Q: The target is a Sel1 domain protein repeat-containing protein: MGKYFLREREIAEPDAANAWFAYAEGHGMDIPKAISIWEDAATQEGADSRRAVGQAGIRIDLADTGHPGLRPESRDG

The starting antibody Fv is: VH: EVQLVQSGAEVKKPGSSVKVSCKASGYTFFLNYISWVRQAPGQGLEWMGEIDAGDGDTYYAQKFQGRVTITADESTSTAYMELSSLRSEDTAVYYCARSHQGLPDLFDYWGQGTLVTVSS VL: NFMLTQPHSVSESPGKTVTISCTRSSGSIGSNFVQWYQQRPGSAPTTVIWRNDKRYSGVPDRFSGSIDSSSNSASLTISGLKTEDEADYYCQSFDSSLHVHVFGGGTKLTVL

This is the structural model for those sequences.
């Protein structure tokens, strides 16, 4: 699991996710799309999604590309 | 597309146990909770408990503490609910439902439900 | 622990407006967000309103939600009723401090 920052303070992933969902909803984004963006932002390919969540003051430092243990890779998440 | 697909209907005798599965797809399993909610015939929805798919922590409604066990297998993206010491009052449709850990209050996707009938 | 109480049933004619209440037994209705779900016979619930007053994706704008601190309740309001709105409706809250979800008892909406 990567590291999550809100306005450059390190916080837990669920709290950062909640801040993004509040921001996204407040700007008229459909909540299923906001969830999809959040999950994509944690992938290596999610640079555009990381930029989107950056508008809410959130920065994501990705975890090492080594396997995080028990989690299989998912193209849908 | 997010999907929660549950195992099929079961007929059980009083005193036995049942284990219902909920296979998740289309989302990042470990970033979400899976809850179990049941509905007896003609009755309302009743929350039983949930599991954090990321760390395996479980939370149970007081009514079911000691009889229900919720587990998850991350390698198959599947959650399970086991209810023991079945009684006829446990006859119900059992649903799984997910919530994202950042929106823990909202059940945004539900399984199709599994009918468990407990009869002597 | 708090409970959420709903009327057992409500009915109203097509084209009219109905309000379904959800009254909280202890603590403030504003302390925990309220969700509303619709359930048709034989189907799983689907989300209508989340976090008090937000319409979920694809939900028509004739559905609205609110909370009222003076009556300690939440409300689901459906205007311009259609026969397809006939369903059971449940309110729900999540108490993050105890990590429990609470459902209301459900309300059967009949569209006459």
């Amino acid at each position: 699991m990567g590291k999550y920052f809100l306005r450059e303070r390190e916080i837990a992933e669920p709290d950062a996710a909640n801040a993004w969902f509040a921001y996204a909803e407040g700007h008229g984004m459909d909540i299923p799309k906001a969830i999809s963006i959040w999950e994509d932002a944690a992938t290596q390919e999610g640079a555009d999604s990381r930029r989107a969540v950056g508008q809410a003051g959130i920065r994501i430092d990705l975890a090492d590309t080594g396997h995080p243990g028990l989690r299989p890779e998912s193209r849908d998440g | 597309e997010v999907q929660l697909v549950q195992s099929g209907a079961e007929v059980k005798k009083p005193g036995s146990s049942v284990k219902v599965s909920c296979k998740a797809s289309g989302y990042t399993f470990f970033l979400n909770y899976i809850s179990w909610v049941r509905q007896a015939p003609g009755q309302g929805l009743e929350w039983m408990g949930e599991i954090d798919a990321g760390d395996g922590d479980t939370y149970y409604a007081q009514k079911f503490q000691g009889r229900v066990t919720i587990t998850a297998d991350e390698s198959t993206s599947t959650a399970y609910m086991e209810l023991s010491s079945l009684r006829s009052e446990d006859t119900a449709v059992y649903y799984c439902a997910r919530s994202h850990q950042g929106l823990p209050d909202l059940f945004d996707y539900w399984g199709q439900g599994t009918l468990v009938t407990v009869s002597s | 622990n708090f409970m959420l109480t709903q009327p057992h049933s409500v009915s109203e004619s097509p084209g009219k407006t109905v309000t379904i209440s959800c009254t909280r037994s202890s603590g403030s209705i504003g302390s925990n967000f309220v969700q509303w779900y619709q359930q048709r016979p034989g189907s799983a619930p689907t989300t209508v309103i989340w976090r008090n007053d937000k319409r979920y994706s694809g939900v028509p704008d004739r559905f609205s939600g609110s909370i009222d601190s003076s009556s300690n309740s939440a409300s689901l309001t459906i205007s311009g009723l259609k026969t397809e709105d006939e369903a059971d409706y449940y309110c729900q809250s999540f108490d993050s401090s105890l990590h429990v979800h609470v459902f209301g008892g459900g309300t059967k909406l009949t569209v006459l």

A: Every binding outcome here is a prediction, drawn from target–binder structures that are themselves computed rather than measured.

Q: Numbering sequentially along the heavy chain (HC) and light chain (LC), what does R to L at LC position 51 do?

A: It brings a large predicted loss. LC R51, in CDR-L2, hydrogen-bonds to target N18, and the leucine design has no reliable pose. Leucine's side chain cannot make that bond, which may be the cause.

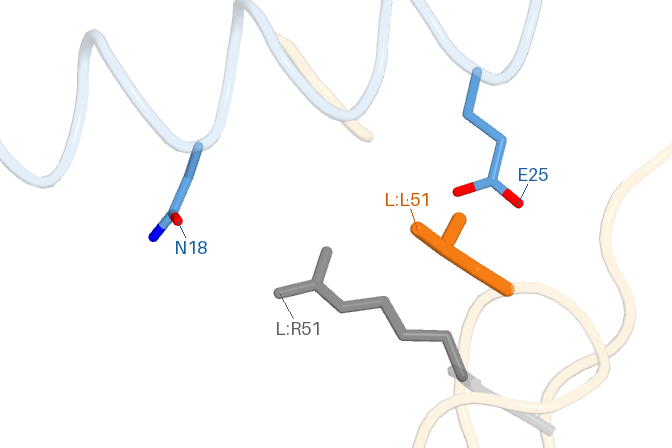
R to L at LC position 51, with the old side chain gray, the new one orange, and target N18 and E25 blue. Throughout, dashed lines are the polar contacts of just the one model drawn; the text counts only contacts that most of the models share.

Q: And H to F at HC position 100, in CDR-H3?

A: That design is far less likely to bind, by the model. HC H100 rests against target F21 and E39, while phenylalanine leaves the binding arrangement uncertain. A small, polar ring may better suit a site beside an acidic residue.

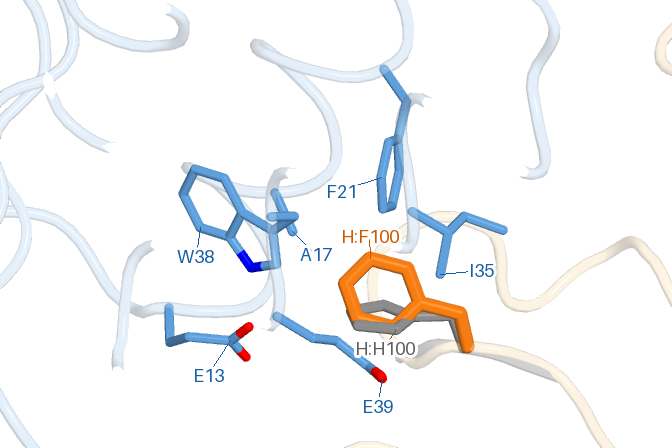
H to F at HC position 100, overlaid on the incumbent's pose near target F21 and E39.

Q: What about W to K at LC position 50?

A: Predicted affinity is much lower. This framework tryptophan lies against target E25 and I31, and no convincing complex emerges with lysine. Its charge could complement E25, but a thin, flexible chain probably cannot replace the broad ring.

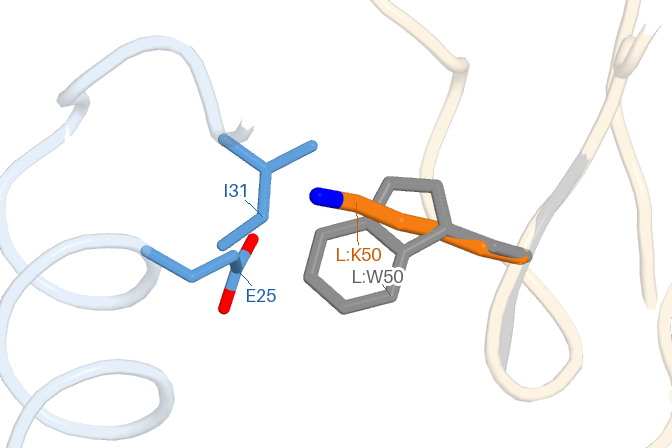
W to K at LC position 50, overlaid on the incumbent's pose near target E25 and I31.

Q: How does L to F at HC position 31 fare?

A: It gives a predicted gain, and this design becomes the incumbent. The CDR-H1 leucine contacts target M1 and E13; phenylalanine keeps both and also reaches A42. The larger, flat side chain seems to cover this patch more fully.

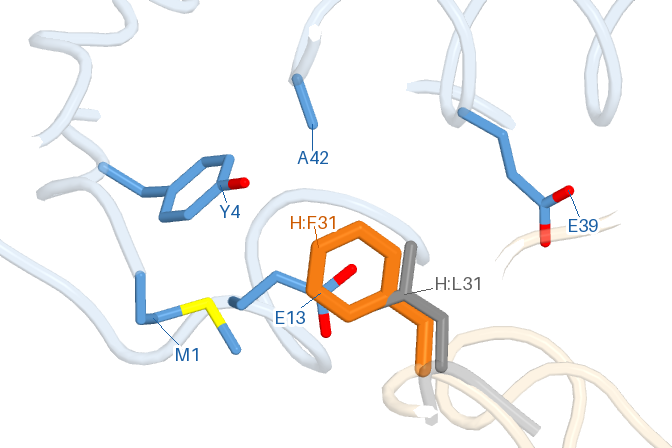
L to F at HC position 31, beside target M1, E13 and A42.

Q: With HC F31 in place, what of Q to R at HC position 101?

A: Predicted affinity is higher, so the incumbent now carries both substitutions. Glutamine and arginine each sit against target P14 from CDR-H3, so the contacts do not explain the gain. A positive charge might suit the nearby target E13, though this design shows no salt bridge to it.

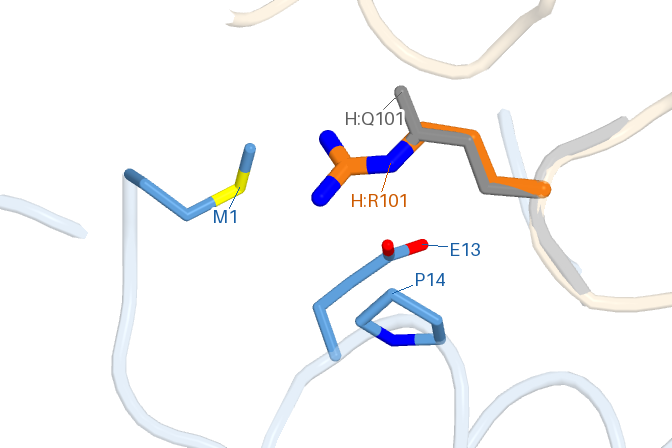
Q to R at HC position 101, with target M1, E13 and P14.

Q: What happens with H to W at HC position 100?

A: The predicted loss is large. In the incumbent, the histidine leans on target F21, but with tryptophan the antibody cannot be placed reliably. The double ring may be too bulky here.

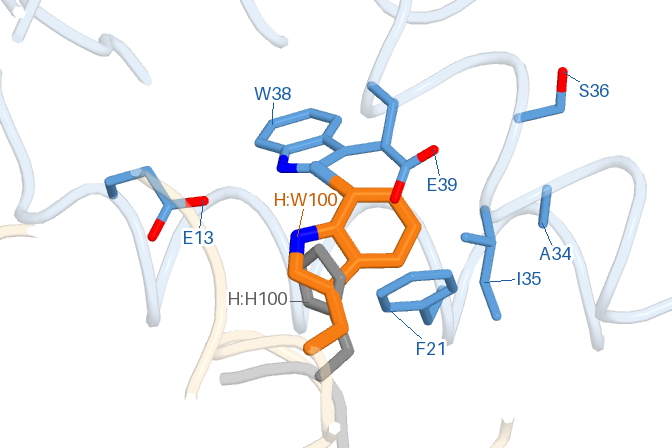
H to W at HC position 100, among target F21, I35, W38 and E39.

Q: And F to W at HC position 31?

A: By the model, binding is much less likely. The incumbent's phenylalanine touches target M1, E13, E39 and A42, whereas tryptophan keeps only E13 and A42. Taken with leucine, this suggests a preferred size and shape that tryptophan overshoots.

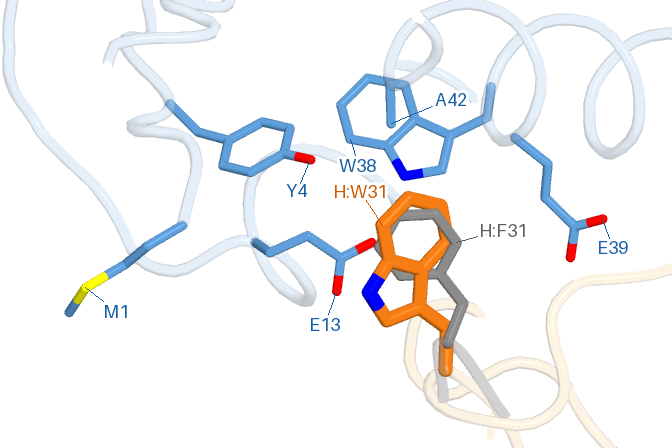
F to W at HC position 31, near target M1, E13, E39 and A42.

Q: What does H to Y at HC position 100 give?

A: Far lower predicted affinity. Histidine's contact with target F21 gives way to an uncertain pose. Phenylalanine, tryptophan and tyrosine are all larger than histidine, so limited room is a plausible shared explanation.

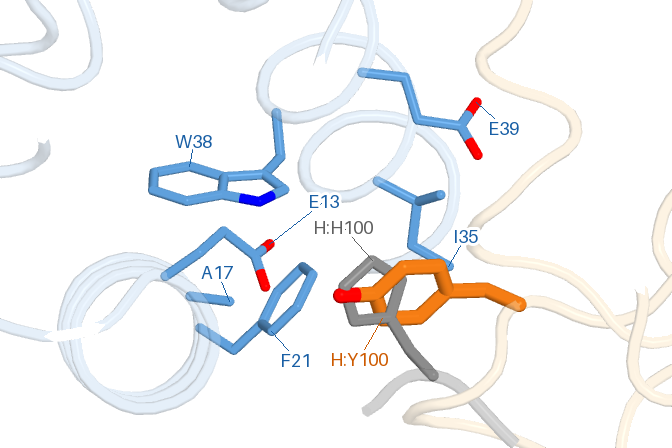
H to Y at HC position 100, with target A17, F21, I35 and E39.

Q: How about G to A at HC position 102?

A: The result is a steep predicted loss. This CDR-H3 glycine only grazes target P14, A17, N18 and F21, yet the alanine design lacks a dependable pose. There may be no space for a methyl group, or the loop may need glycine's backbone freedom.

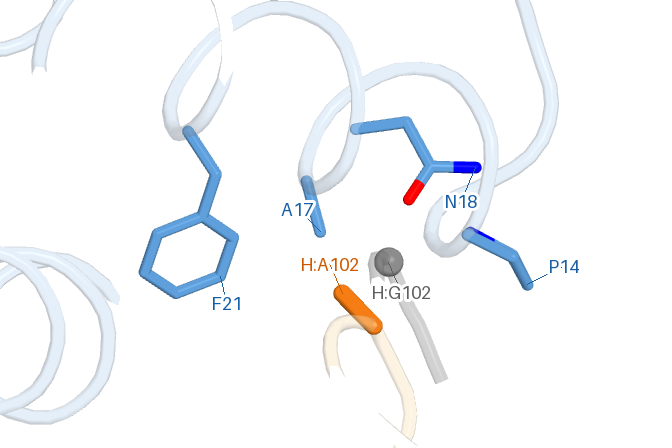
G to A at HC position 102, facing target P14, A17, N18 and F21.

Q: What follows from R to G at HC position 101?

A: Predicted affinity is sharply lower. Arginine sits against target P14, which glycine hardly reaches. Removing the side chain probably sacrifices packing and may also loosen the loop.

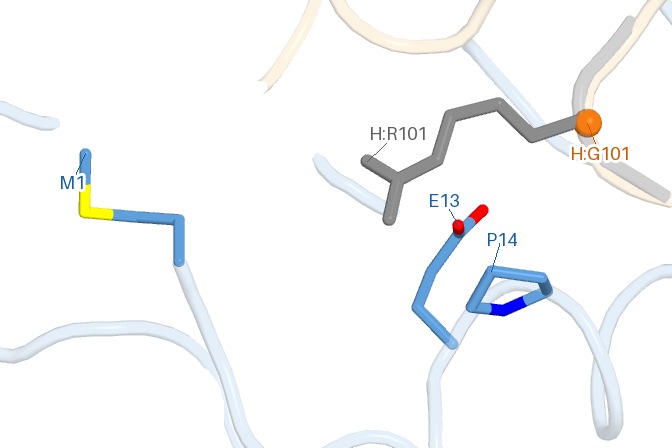
R to G at HC position 101, beside target M1, E13 and P14.

Q: And S to R at LC position 57, in CDR-L2?

A: The model makes this design far less likely to bind. Serine hydrogen-bonds to target D30 and touches P32. Arginine touches both and trades the hydrogen bond for a salt bridge with D30, but elsewhere the backbone hydrogen bond between HC T28 and target E39 disappears. Accommodating the long side chain may shift the antibody, costing more than the charge pair returns.

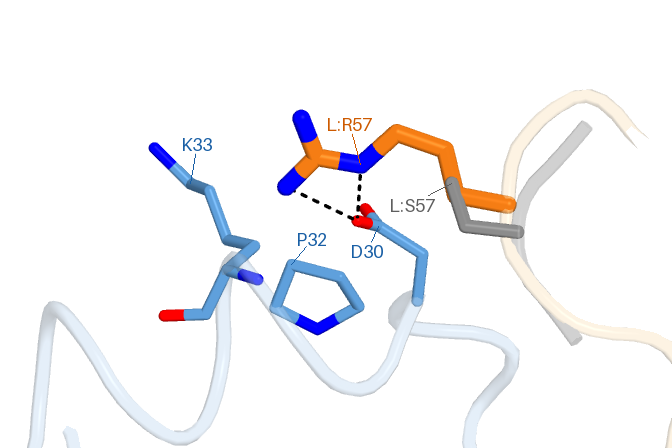
S to R at LC position 57, with target D30, P32 and K33.

Q: How does R to V at HC position 101 compare with the incumbent?

A: It shows a large predicted loss. Arginine's contact with target P14 is replaced by no trustworthy arrangement. Like glycine, valine lacks the reach and polar tip of glutamine and arginine, which may matter here.

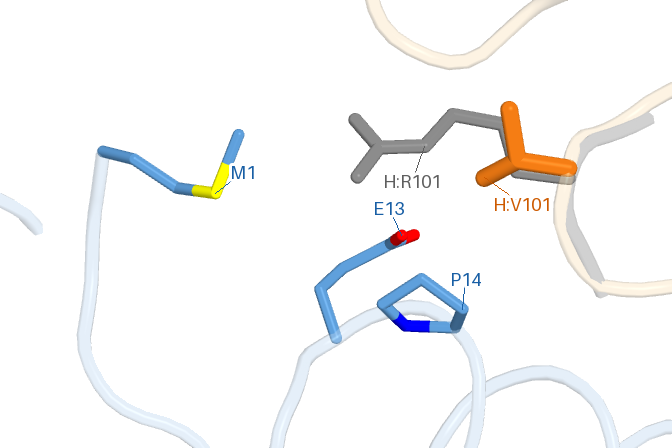
R to V at HC position 101, near target M1, E13 and P14.

Q: What about L to N at HC position 103, in CDR-H3?

A: Binding becomes much less likely, by the model. Leucine nestles against target F21, I31 and I35, while the asparagine design finds no settled pose. A polar amide is probably a poor partner for this hydrophobic patch.

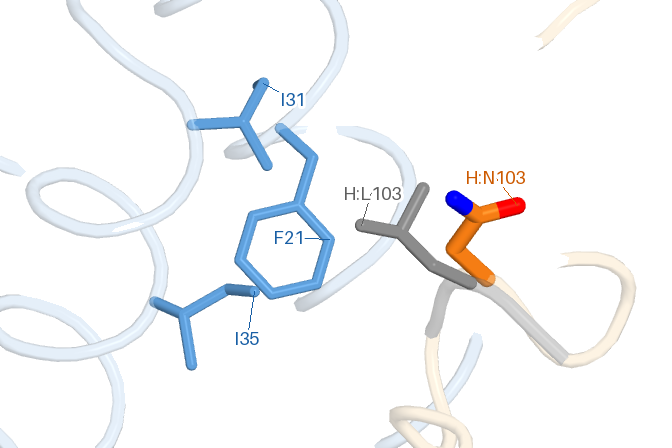
L to N at HC position 103, overlaid on the incumbent's pose near target F21, I31 and I35.

Q: And L to V at HC position 103?

A: Predicted affinity is again far lower. Leucine's fit against target F21, I31 and I35 has no reliable counterpart with valine. Since valine is nonpolar but shorter, the patch appears to need reach and shape as well as hydrophobicity.

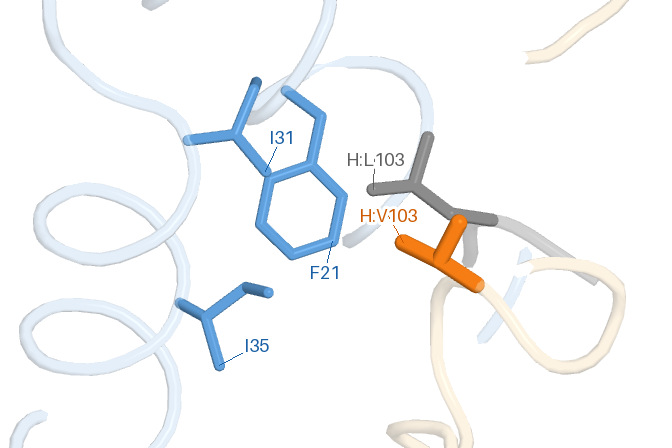
L to V at HC position 103, facing target F21, I31 and I35.

Q: What does Y to R at LC position 56 do?

A: A heavy predicted loss follows. In the incumbent, this CDR-L2 tyrosine lies against target P32; with arginine, the placement is uncertain. Aromatic rings often stack well on proline, and a flexible, charged chain may not reproduce that fit.

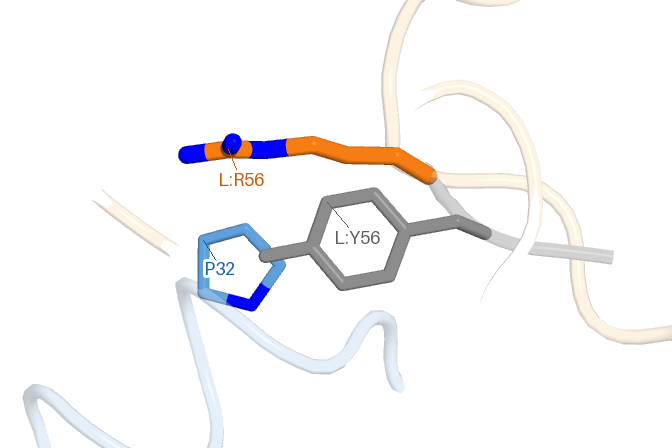
Y to R at LC position 56, beside target P32.

Q: How does Y to T at HC position 27 fare?

A: It brings a large predicted gain and joins the incumbent. The CDR-H1 tyrosine only brushes target E39, whereas threonine hydrogen-bonds to it. Elsewhere, HC H100 gains contact with target I35, and HC R101 forms a salt bridge with target E13. The shorter side chain seems to position its hydroxyl better and may let CDR-H3 settle more closely.

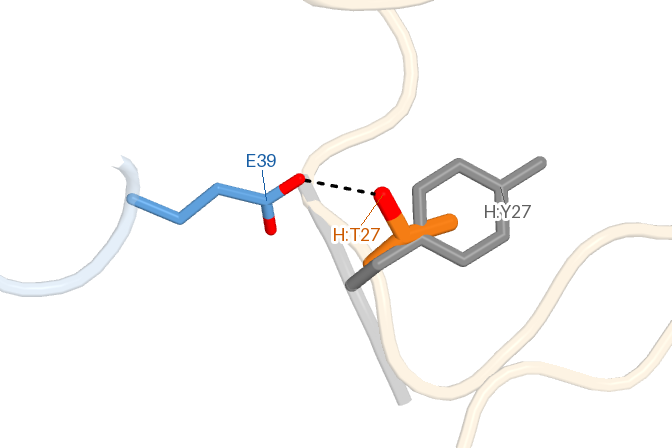
Y to T at HC position 27, with target E39.

Q: Which design is best overall?

A: The one combining Y to T at HC position 27, L to F at HC position 31 and Q to R at HC position 101, with far higher predicted affinity than the start: VH: EVQLVQSGAEVKKPGSSVKVSCKASGTTFFFNYISWVRQAPGQGLEWMGEIDAGDGDTYYAQKFQGRVTITADESTSTAYMELSSLRSEDTAVYYCARSHRGLPDLFDYWGQGTLVTVSS VL: NFMLTQPHSVSESPGKTVTISCTRSSGSIGSNFVQWYQQRPGSAPTTVIWRNDKRYSGVPDRFSGSIDSSSNSASLTISGLKTEDEADYYCQSFDSSLHVHVFGGGTKLTVL

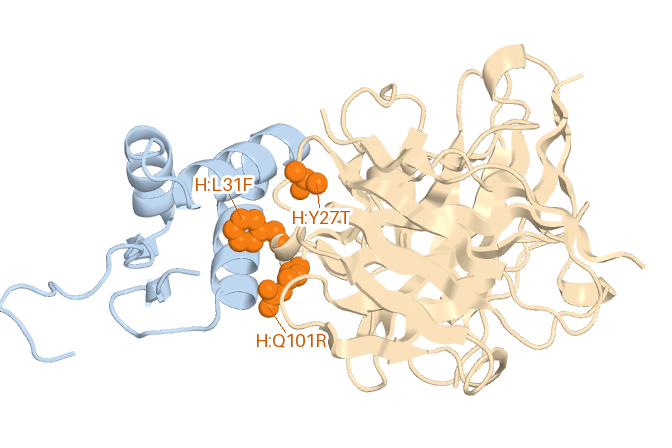
The whole final complex, with the target pale blue, the binder pale orange and side chains that differ from the start as orange spheres.

Q: What does this target want from a binder?

A: The predictions favor closely fitted packing supported by polar contacts. In CDR-H1, that means a small hydroxyl side chain at HC 27 and a backbone hydrogen bond at HC T28, both engaging target E39. Phenyl rings at HC 30 and 31 cover target M1, the latter also reaching E13, E39 and A42.

In CDR-H3, they favor compact HC H100 against target F21 and I35, long, positive HC R101 at target E13 and P14, glycine at HC 102, and hydrophobic HC L103 on target F21. LC W50 supplies a broad ring for target E25 and I31, LC K54 a salt bridge to target E25, and LC S57 a small hydrogen-bond donor for target D30. LC R51 and Y56 also seem worth keeping, although neither is a main contact in the final complex.

The predictions disfavor larger side chains at HC 100, HC 102 and LC 57, tryptophan at HC 31, short replacements at HC 101 and 103, and positive charges in place of the rings at LC 50 and 56.